# Substitutions in a minibinder against the nucleoside triphosphatase YtkD

The target is the nucleoside triphosphatase YtkD from Bacillaceae.

Target sequence: MKEFKDLNGYNVELSFSKGAFKEKAVHVLVICLYDGKWLLTRHKERGLEFPGGKVEQGETLEQAAAREVNEETGAVVQNLEWLAEYRVMVPEGPFVKAVFVADVKSMENQKTYYETEGPQIIEGSLETKRLGEAFSFIMKDDVVGECLKQIEEDKRI

Starting binder sequence: MTASEIRNADDGRRFLKDYIRERGLDVTDESDREEFRRILREVLAAPGVSMMTVMEVLYNVFIAKGGRAEKMTSEELKEEMAKLRERVEEMLQ

Predicted starting complex, target first:
Amino acid sequence: MKEFKDLNGYNVELSFSKGAFKEKAVHVLVICLYDGKWLLTRHKERGLEFPGGKVEQGETLEQAAAREVNEETGAVVQNLEWLAEYRVMVPEGPFVKAVFVADVKSMENQKTYYETEGPQIIEGSLETKRLGEAFSFIMKDDVVGECLKQIEEDKRI
Amino acid sequence: MTASEIRNADDGRRFLKDYIRERGLDVTDESDREEFRRILREVLAAPGVSMMTVMEVLYNVFIAKGGRAEKMTSEELKEEMAKLRERVEEMLQ
Repeated sequence: MKEFKDLNGYNVELSFSKGAFKEKAVHVLVICLYDGKWLLTRHKERGLEFPGGKVEQGETLEQAAAREVNEETGAVVQNLEWLAEYRVMVPEGPFVKAVFVADVKSMENQKTYYETEGPQIIEGSLETKRLGEAFSFIMKDDVVGECLKQIEEDKRI
Repeated sequence: MTASEIRNADDGRRFLKDYIRERGLDVTDESDREEFRRILREVLAAPGVSMMTVMEVLYNVFIAKGGRAEKMTSEELKEEMAKLRERVEEMLQ
């Protein structure tokens, strides 16, 4: 269990083991790899970020992860692994997000990427790049930083 | 876009960012304080806009500017965000 404050000062609990929190995950974040490179999406107003979004009624977390990747990038998930879950202690009540790692294949141009402008491949370390102006706020937090470290430690890339 | 046209958080992000950049506002400049207070109040009054939305924009405009954030530690970034939030809250009193 890792504990820290986010950039807004809210307490965050990050677990790389399932079942750490009583609350069900309501969002997914999908750390995507295409041919060994990071696959992000360009959110129209938030910036560059890993695909993700709310879990819809009747979906499993895995279904939501695959759907969000396809909608926002056109990529098809080949392998999907649960990596982590985290809980944010906001005034409205705590909420939980699930983090997955995905290897994706085939990336077709689409007429719409819904709320994004489509895929962006980034080669190399995101460690400092993700803090920059082009990246969305979620990319700047320690959740993403710790997840990227864990992926490298697990030799997943 | 005008402040009265903001309907959600994304509209708020775009409006505030564009306003600050087009006017050359500086959150630390006392001569900009009253204009900043006014526009922050207008944006925060809009549907779907929260203090979190505002702080995200101000981070990108003032902290991440010119690759600055990429040279900072996580703890330094958190300290800068806390200072920025404190400044904003003071303006809105």

Every structure and outcome here comes from prediction, with nothing measured in the laboratory.

## Variant 1: K78H

Binder K78, in helix 4, hydrogen-bonds to the backbone of target K5 and forms a salt bridge with target D142. With histidine there, the variant ranks about level with the starting design, which stays in place. H78 keeps the backbone bond and trades the salt bridge for contact with target L7, apparently an even exchange.

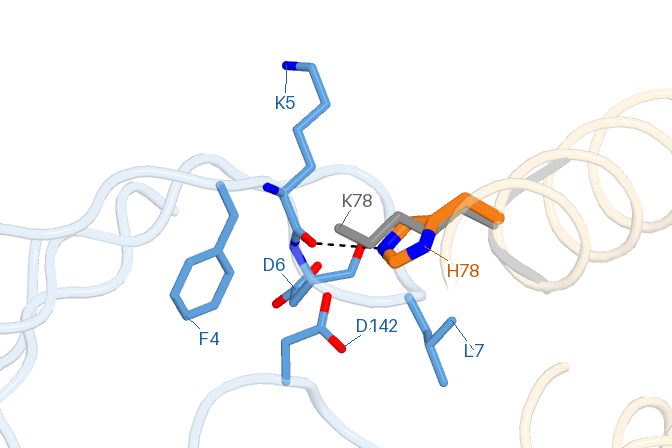
K78H beside target K5, L7 and D142, with the old side chain in gray, the new one in orange and target residues in blue. Here and below, any dashes link polar atoms that lie close in one sampled model; the text goes by what most predictions agree on, which may be fewer bonds.

## Variant 2: A69W+E70F

Both positions lie in the binder loop before helix 4, where A69 touches target L131 and E70 rests against target T128, L131 and G132. The variant ranks far worse, and its placement on the target is uncertain. Two bulky aromatic groups may be more than this spot can accommodate.

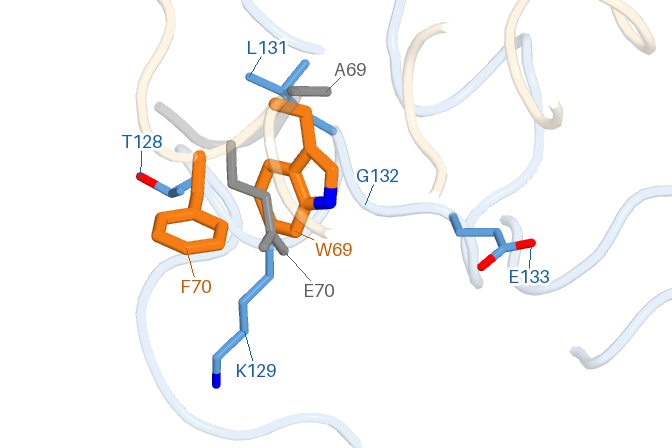
A69W+E70F near target T128, L131 and G132.

## Variant 3: Y59H+E70L

Binder Y59, in helix 3, hydrogen-bonds to the backbone of target L131 and lies against target F137 and K140, while E70 meets the target's T128, L131 and G132. This pair comes out far behind in the prediction, with no reliable docking arrangement. Histidine may be too short to reproduce the tyrosine's bond, but the leucine could also be responsible.

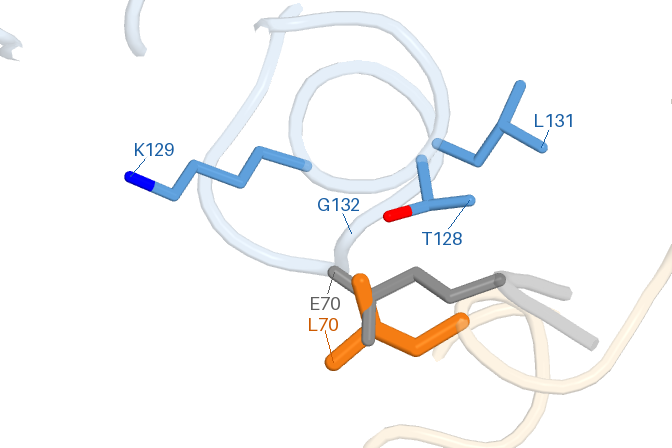
E70L near target T128, L131 and G132.

## Variant 4: M52P+E79A

Binder M52, in helix 3, touches target Y10, whereas E79 in helix 4 has no consistent partner on the target. The pair is predicted to boost binding and becomes the best design so far.

P52 contacts target N8 as well as Y10, and binder R85 gains a hydrogen bond to the N8 backbone. A79 stays out of contact. Proline's compact ring, tolerated best near the start of a helix, may let the binder settle closer here, although E79A could contribute indirectly.

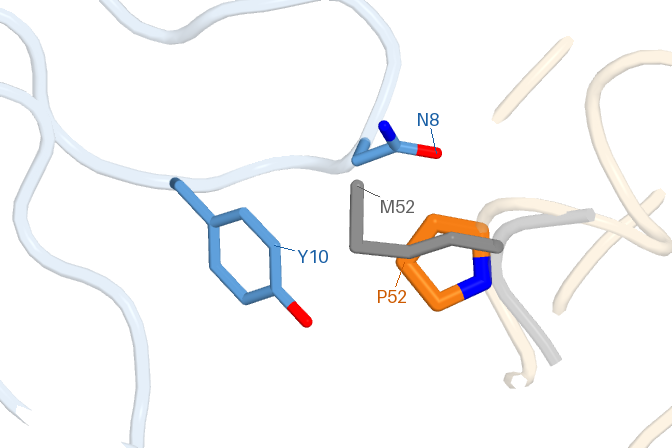
M52P beside target N8 and Y10.

## Variant 5: K78D

Binder K78 still links the backbone of target K5 with the side chain of target D142. Aspartate scores below the best design so far. The binder shifts to a different pose, in which D78 hydrogen-bonds to target S125 and T128 and sits near the like-charged E127. A short acidic side chain probably suits the original site beside D142 less well than lysine or histidine does.

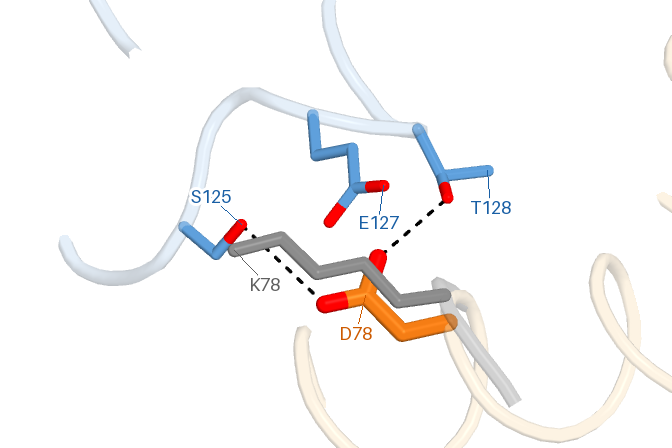
K78D near target S125, E127 and T128, with the old binder laid onto the new pose.

## Variant 6: T2R

Binder T2 lies in the N-terminal loop and makes no lasting contact with the target. Arginine leaves the ranking essentially unchanged and is not carried forward. R2 finds no partner either. The bond from binder R85 to the target N8 backbone disappears, suggesting that this particular bond is dispensable.

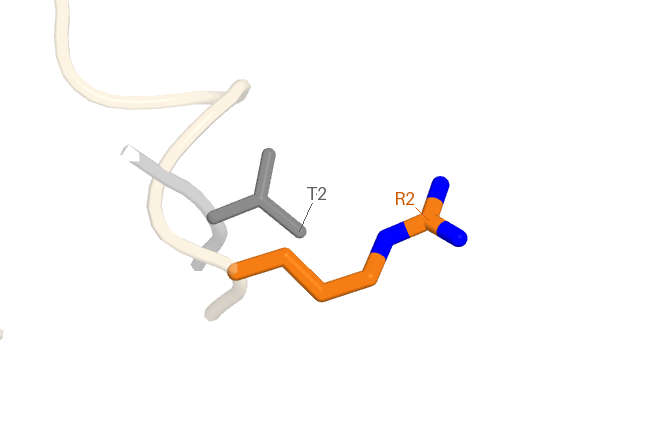
T2R, with no target residue close enough to be drawn.

## Variant 7: N60D

Binder N60, in helix 3, touches target E133 and hydrogen-bonds to target K140. Aspartate is expected to enhance affinity, and the variant becomes the best design so far.

D60 remains against E133 and now forms a salt bridge with K140. Asparagine and aspartate have nearly the same shape, so the likely benefit is the added negative charge. Its attraction to the lysine seems to outweigh any repulsion from the glutamate.

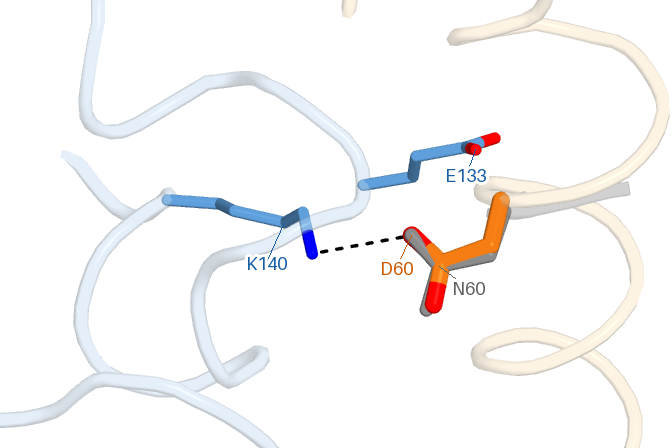
N60D beside target E133 and K140.

## Variant 8: E70K+R85T

Binder E70 now rests against target T128 and G132. R85, in helix 4, hydrogen-bonds to the backbone of target L7 and touches N8. The variant ranks much worse and yields no dependable model of the complex. Reversing the loop's charge near target K129 could be costly, as could losing the arginine's long reach.

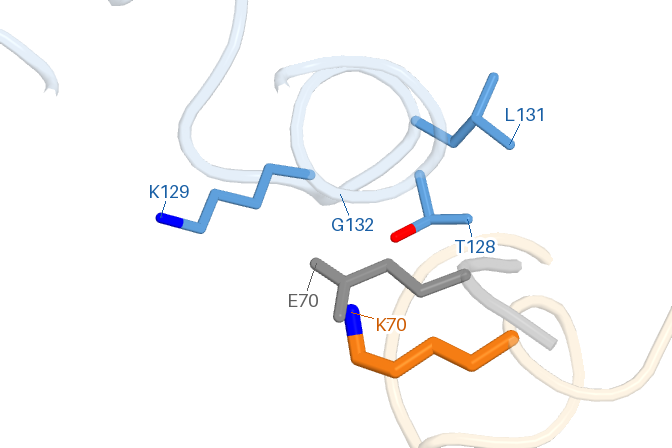
E70K near target T128, K129, L131 and G132, with the variant laid onto the earlier design's pose.

## Variant 9: S31A

Binder S31 sits in helix 2, without a regular contact on the target. Alanine scores about the same as the best design so far and is not kept. A31 makes no steady contact either, consistent with a position that has little influence on the interface.

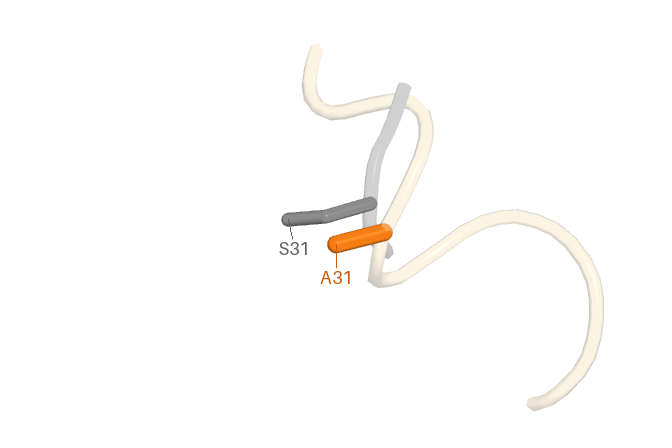
S31A, with no target residue near enough to be shown.

## Variant 10: E56Q+E70R

Binder E56, in helix 3, leans on target F137, and E70 on target T128 and G132. Together these substitutions are predicted to diminish binding sharply, and the binder's position cannot be modelled with confidence. Both remove negative charge near a target surface carrying K129 and K140, which may matter, although their separate effects are unknown.

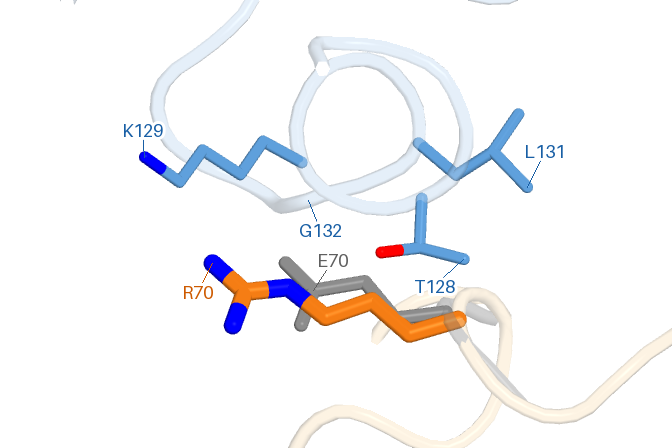
E70R near target T128, K129, L131 and G132.

## Variant 11: F36V+K78H

Binder F36, in helix 2, has no persistent target contact, while K78 engages the target's K5 backbone and D142. The pair comes out ahead in the prediction and is carried forward as the best design so far.

H78 again keeps the K5 bond and exchanges the salt bridge for contact with target L7. V36 remains out of contact. Since K78H alone was neutral in the starting design, the contacts do not explain the gain. Valine might adjust the binder's own packing, or histidine might work better alongside the substitutions adopted since.

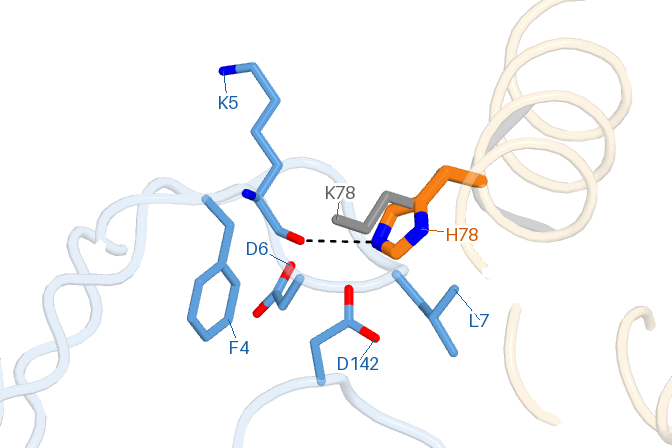
K78H beside target K5, L7 and D142.

## Variant 12: R21N+E70Q

Binder R21, in helix 1, forms a salt bridge with target E133, and E70 touches target T128 and G132. This variant ranks worse than the best design so far. N21 no longer reaches the target, and Q70 retains T128 but loses G132. A short neutral amide cannot replace arginine's ion pair, though the weaker loop contact may also account for the decline.

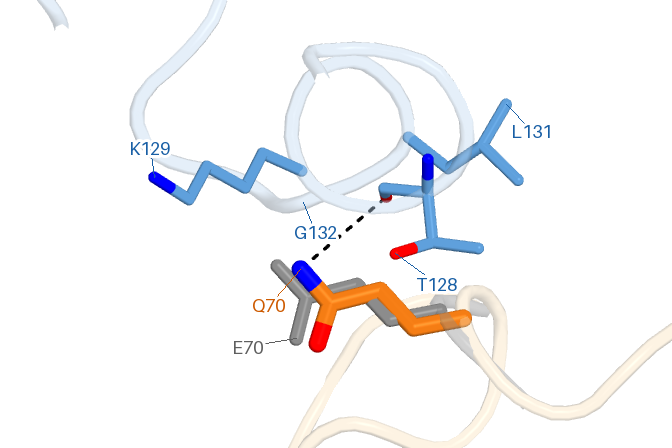
E70Q near target T128 and G132.

## Variant 13: D10Y+H78Q

Binder D10, in helix 1, lies against target E45, and H78 bonds to the target K5 backbone while touching L7. The combination is expected to reduce affinity.

The new tyrosine still meets E45, and Q78 keeps the backbone bond but loses L7. Elsewhere, binder R14 loses its salt bridge with target E45. Around target E133, binder A64 loses contact, K17 gains a salt bridge and D60 sits close to its like charge. The cost may lie in this wider rearrangement.

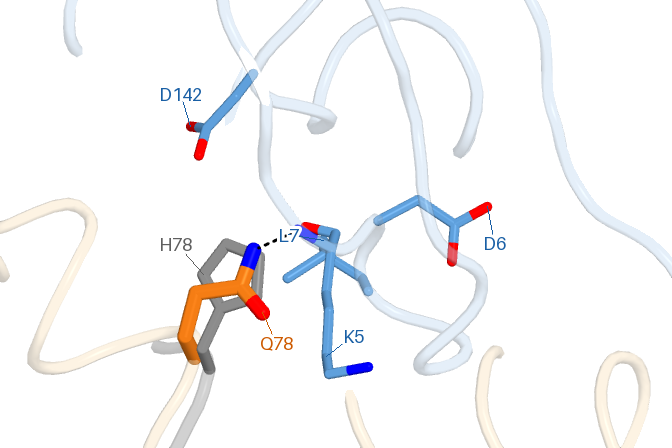
H78Q beside target K5, L7 and D142.

## Variant 14: E70D+L77F

Binder E70 contacts target T128 and G132, and L77 in helix 4 rests on target L131. The variant scores far below the best design so far.

D70 makes a backbone hydrogen bond with T128 in place of the former packing, while F77 reaches target L7, L131, F137 and K140. Binder H78 switches from the target's K5 and L7 to a hydrogen bond with D142, and binder M81 also loses L7. The larger ring may displace its neighbors, or aspartate may be too short for the loop. Broader contact by one residue does not guarantee a better interface.

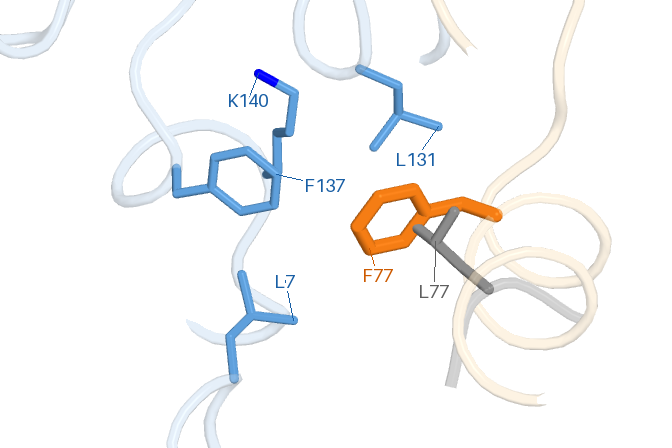
L77F among target L7, L131, F137 and K140.

## Variant 15: E70L+S74G

Binder E70 lies against target T128 and G132, while S74 in helix 4 hydrogen-bonds to target D142. A steep fall in predicted binding follows, and no trustworthy pose emerges. Glycine lacks the serine's hydroxyl and tends to loosen helices, while leucine removes the loop's carboxylate. Either could be the cause.

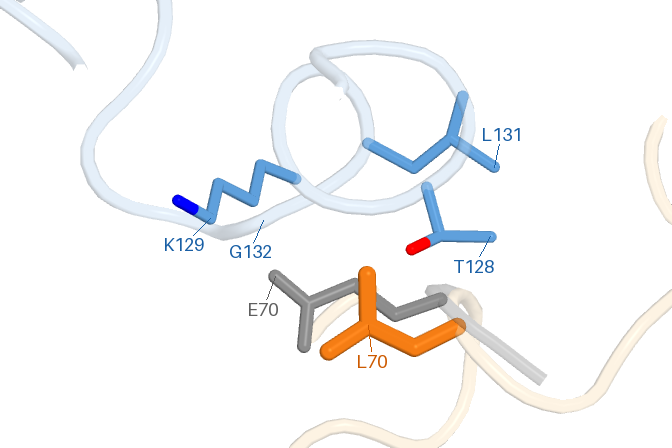
E70L near target T128, L131 and G132.

## Variant 16: D10W+D60N

Binder D10 touches target E45, and D60 touches target E133 while forming its salt bridge with K140. The variant comes out behind in the prediction. W10 spreads across target E45 and R46, but N60 retains only the E133 contact. Losing the K140 salt bridge is a likely cause, given the earlier gain from N60D alone, and the tryptophan does not make up for it.

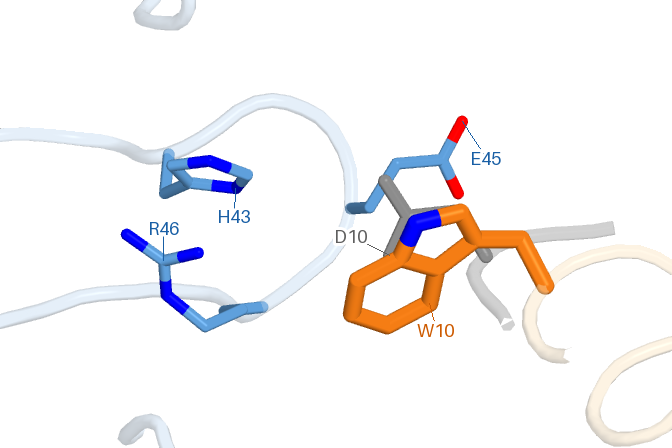
D10W near target H43, E45 and R46.

## Variant 17: D10R+D60N

The starting contacts are again binder D10 with target E45, and binder D60 with target E133 and K140. This combination ranks far worse than the best design so far.

N60 again loses K140. R10 touches E45 without forming a salt bridge, and that glutamate's ionic partner switches from binder R14 to R13. Because the previous variant also carries D60N, the steeper drop points to arginine being less suitable than tryptophan here. It may crowd positive charge near binder R13 and R14 and target R46.

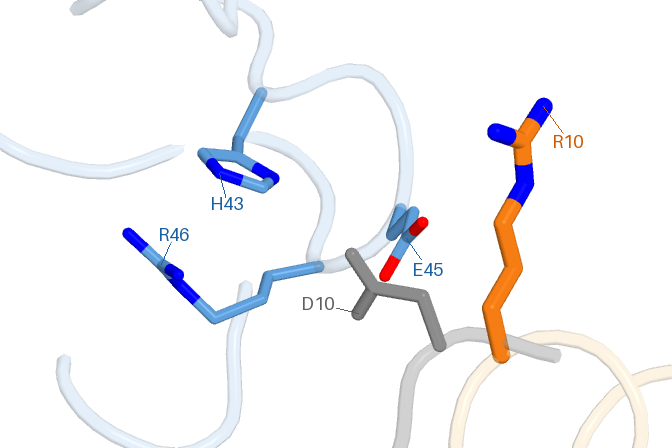
D10R near target H43, E45 and R46.

## Variant 18: R13Y+Y59H

Binder R13, in helix 1, only grazes target R46, whereas Y59 bonds to the target L131 backbone and lies against F137 and K140. The pair is expected to reduce affinity greatly, and the modelled docking is unreliable. Both variants containing Y59H behave this way, which suggests a need for the tyrosine, although neither isolates it.

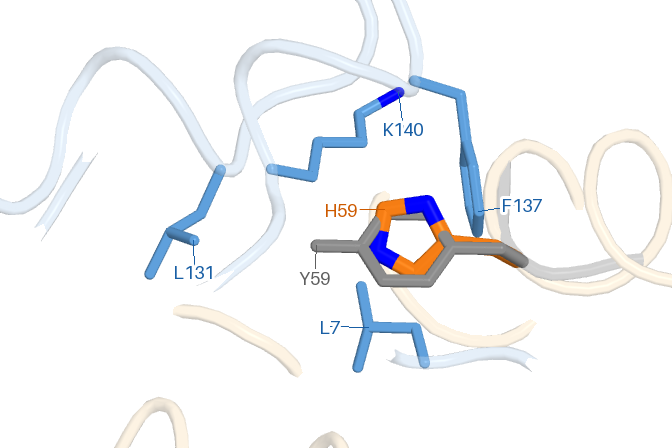
Y59H near target L7, L131, F137 and K140, with the variant laid onto the earlier design's pose.

## The best design overall

Variant 11 is the best overall, carrying F36V, M52P, N60D, K78H and E79A. It ranks far better than the starting design, and its interface is predicted with confidence.

Final binder sequence: MTASEIRNADDGRRFLKDYIRERGLDVTDESDREEVRRILREVLAAPGVSMPTVMEVLYDVFIAKGGRAEKMTSEELHAEMAKLRERVEEMLQ

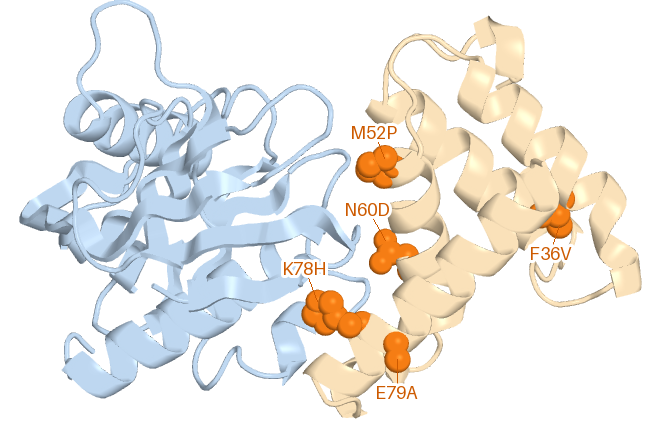
The whole final complex, with the target in pale blue, the binder in pale orange and the side chains that differ from the start as orange spheres.

## What this target wants from a binder

The predictions favor an interface built around target L131, F137 and K140. Binder Y59 contributes an aromatic ring and a hydroxyl able to reach the L131 backbone, while A69 and L77 supply modest nonpolar side chains against L131 and E56 lies on F137. The clearest single preference is for aspartate over asparagine at binder position 60, opposite target K140.

Glutamate appears favored at binder position 70, against target T128 and G132. Every variant replacing it ranks worse, usually by a wide margin, although each also carries a second substitution.

Along the target's N-terminal segment, the preferred design places a compact P52 against N8, M81 against L7, and R85 within reach of the L7 backbone. Binder position 78 accepts histidine or lysine, both able to donate a hydrogen bond to the target K5 backbone. The target's acidic residues are met by a small hydroxyl, binder S74 at D142, and by long basic side chains, binder R14 at E45 and R21 at E133.

The predictions disfavor an acid at binder position 78 and arginine at position 10. With less certainty, since these changes come in pairs, they also argue against aromatic rings at binder positions 10, 69 and 77, histidine at 59, and removing the polar groups of R21 or S74.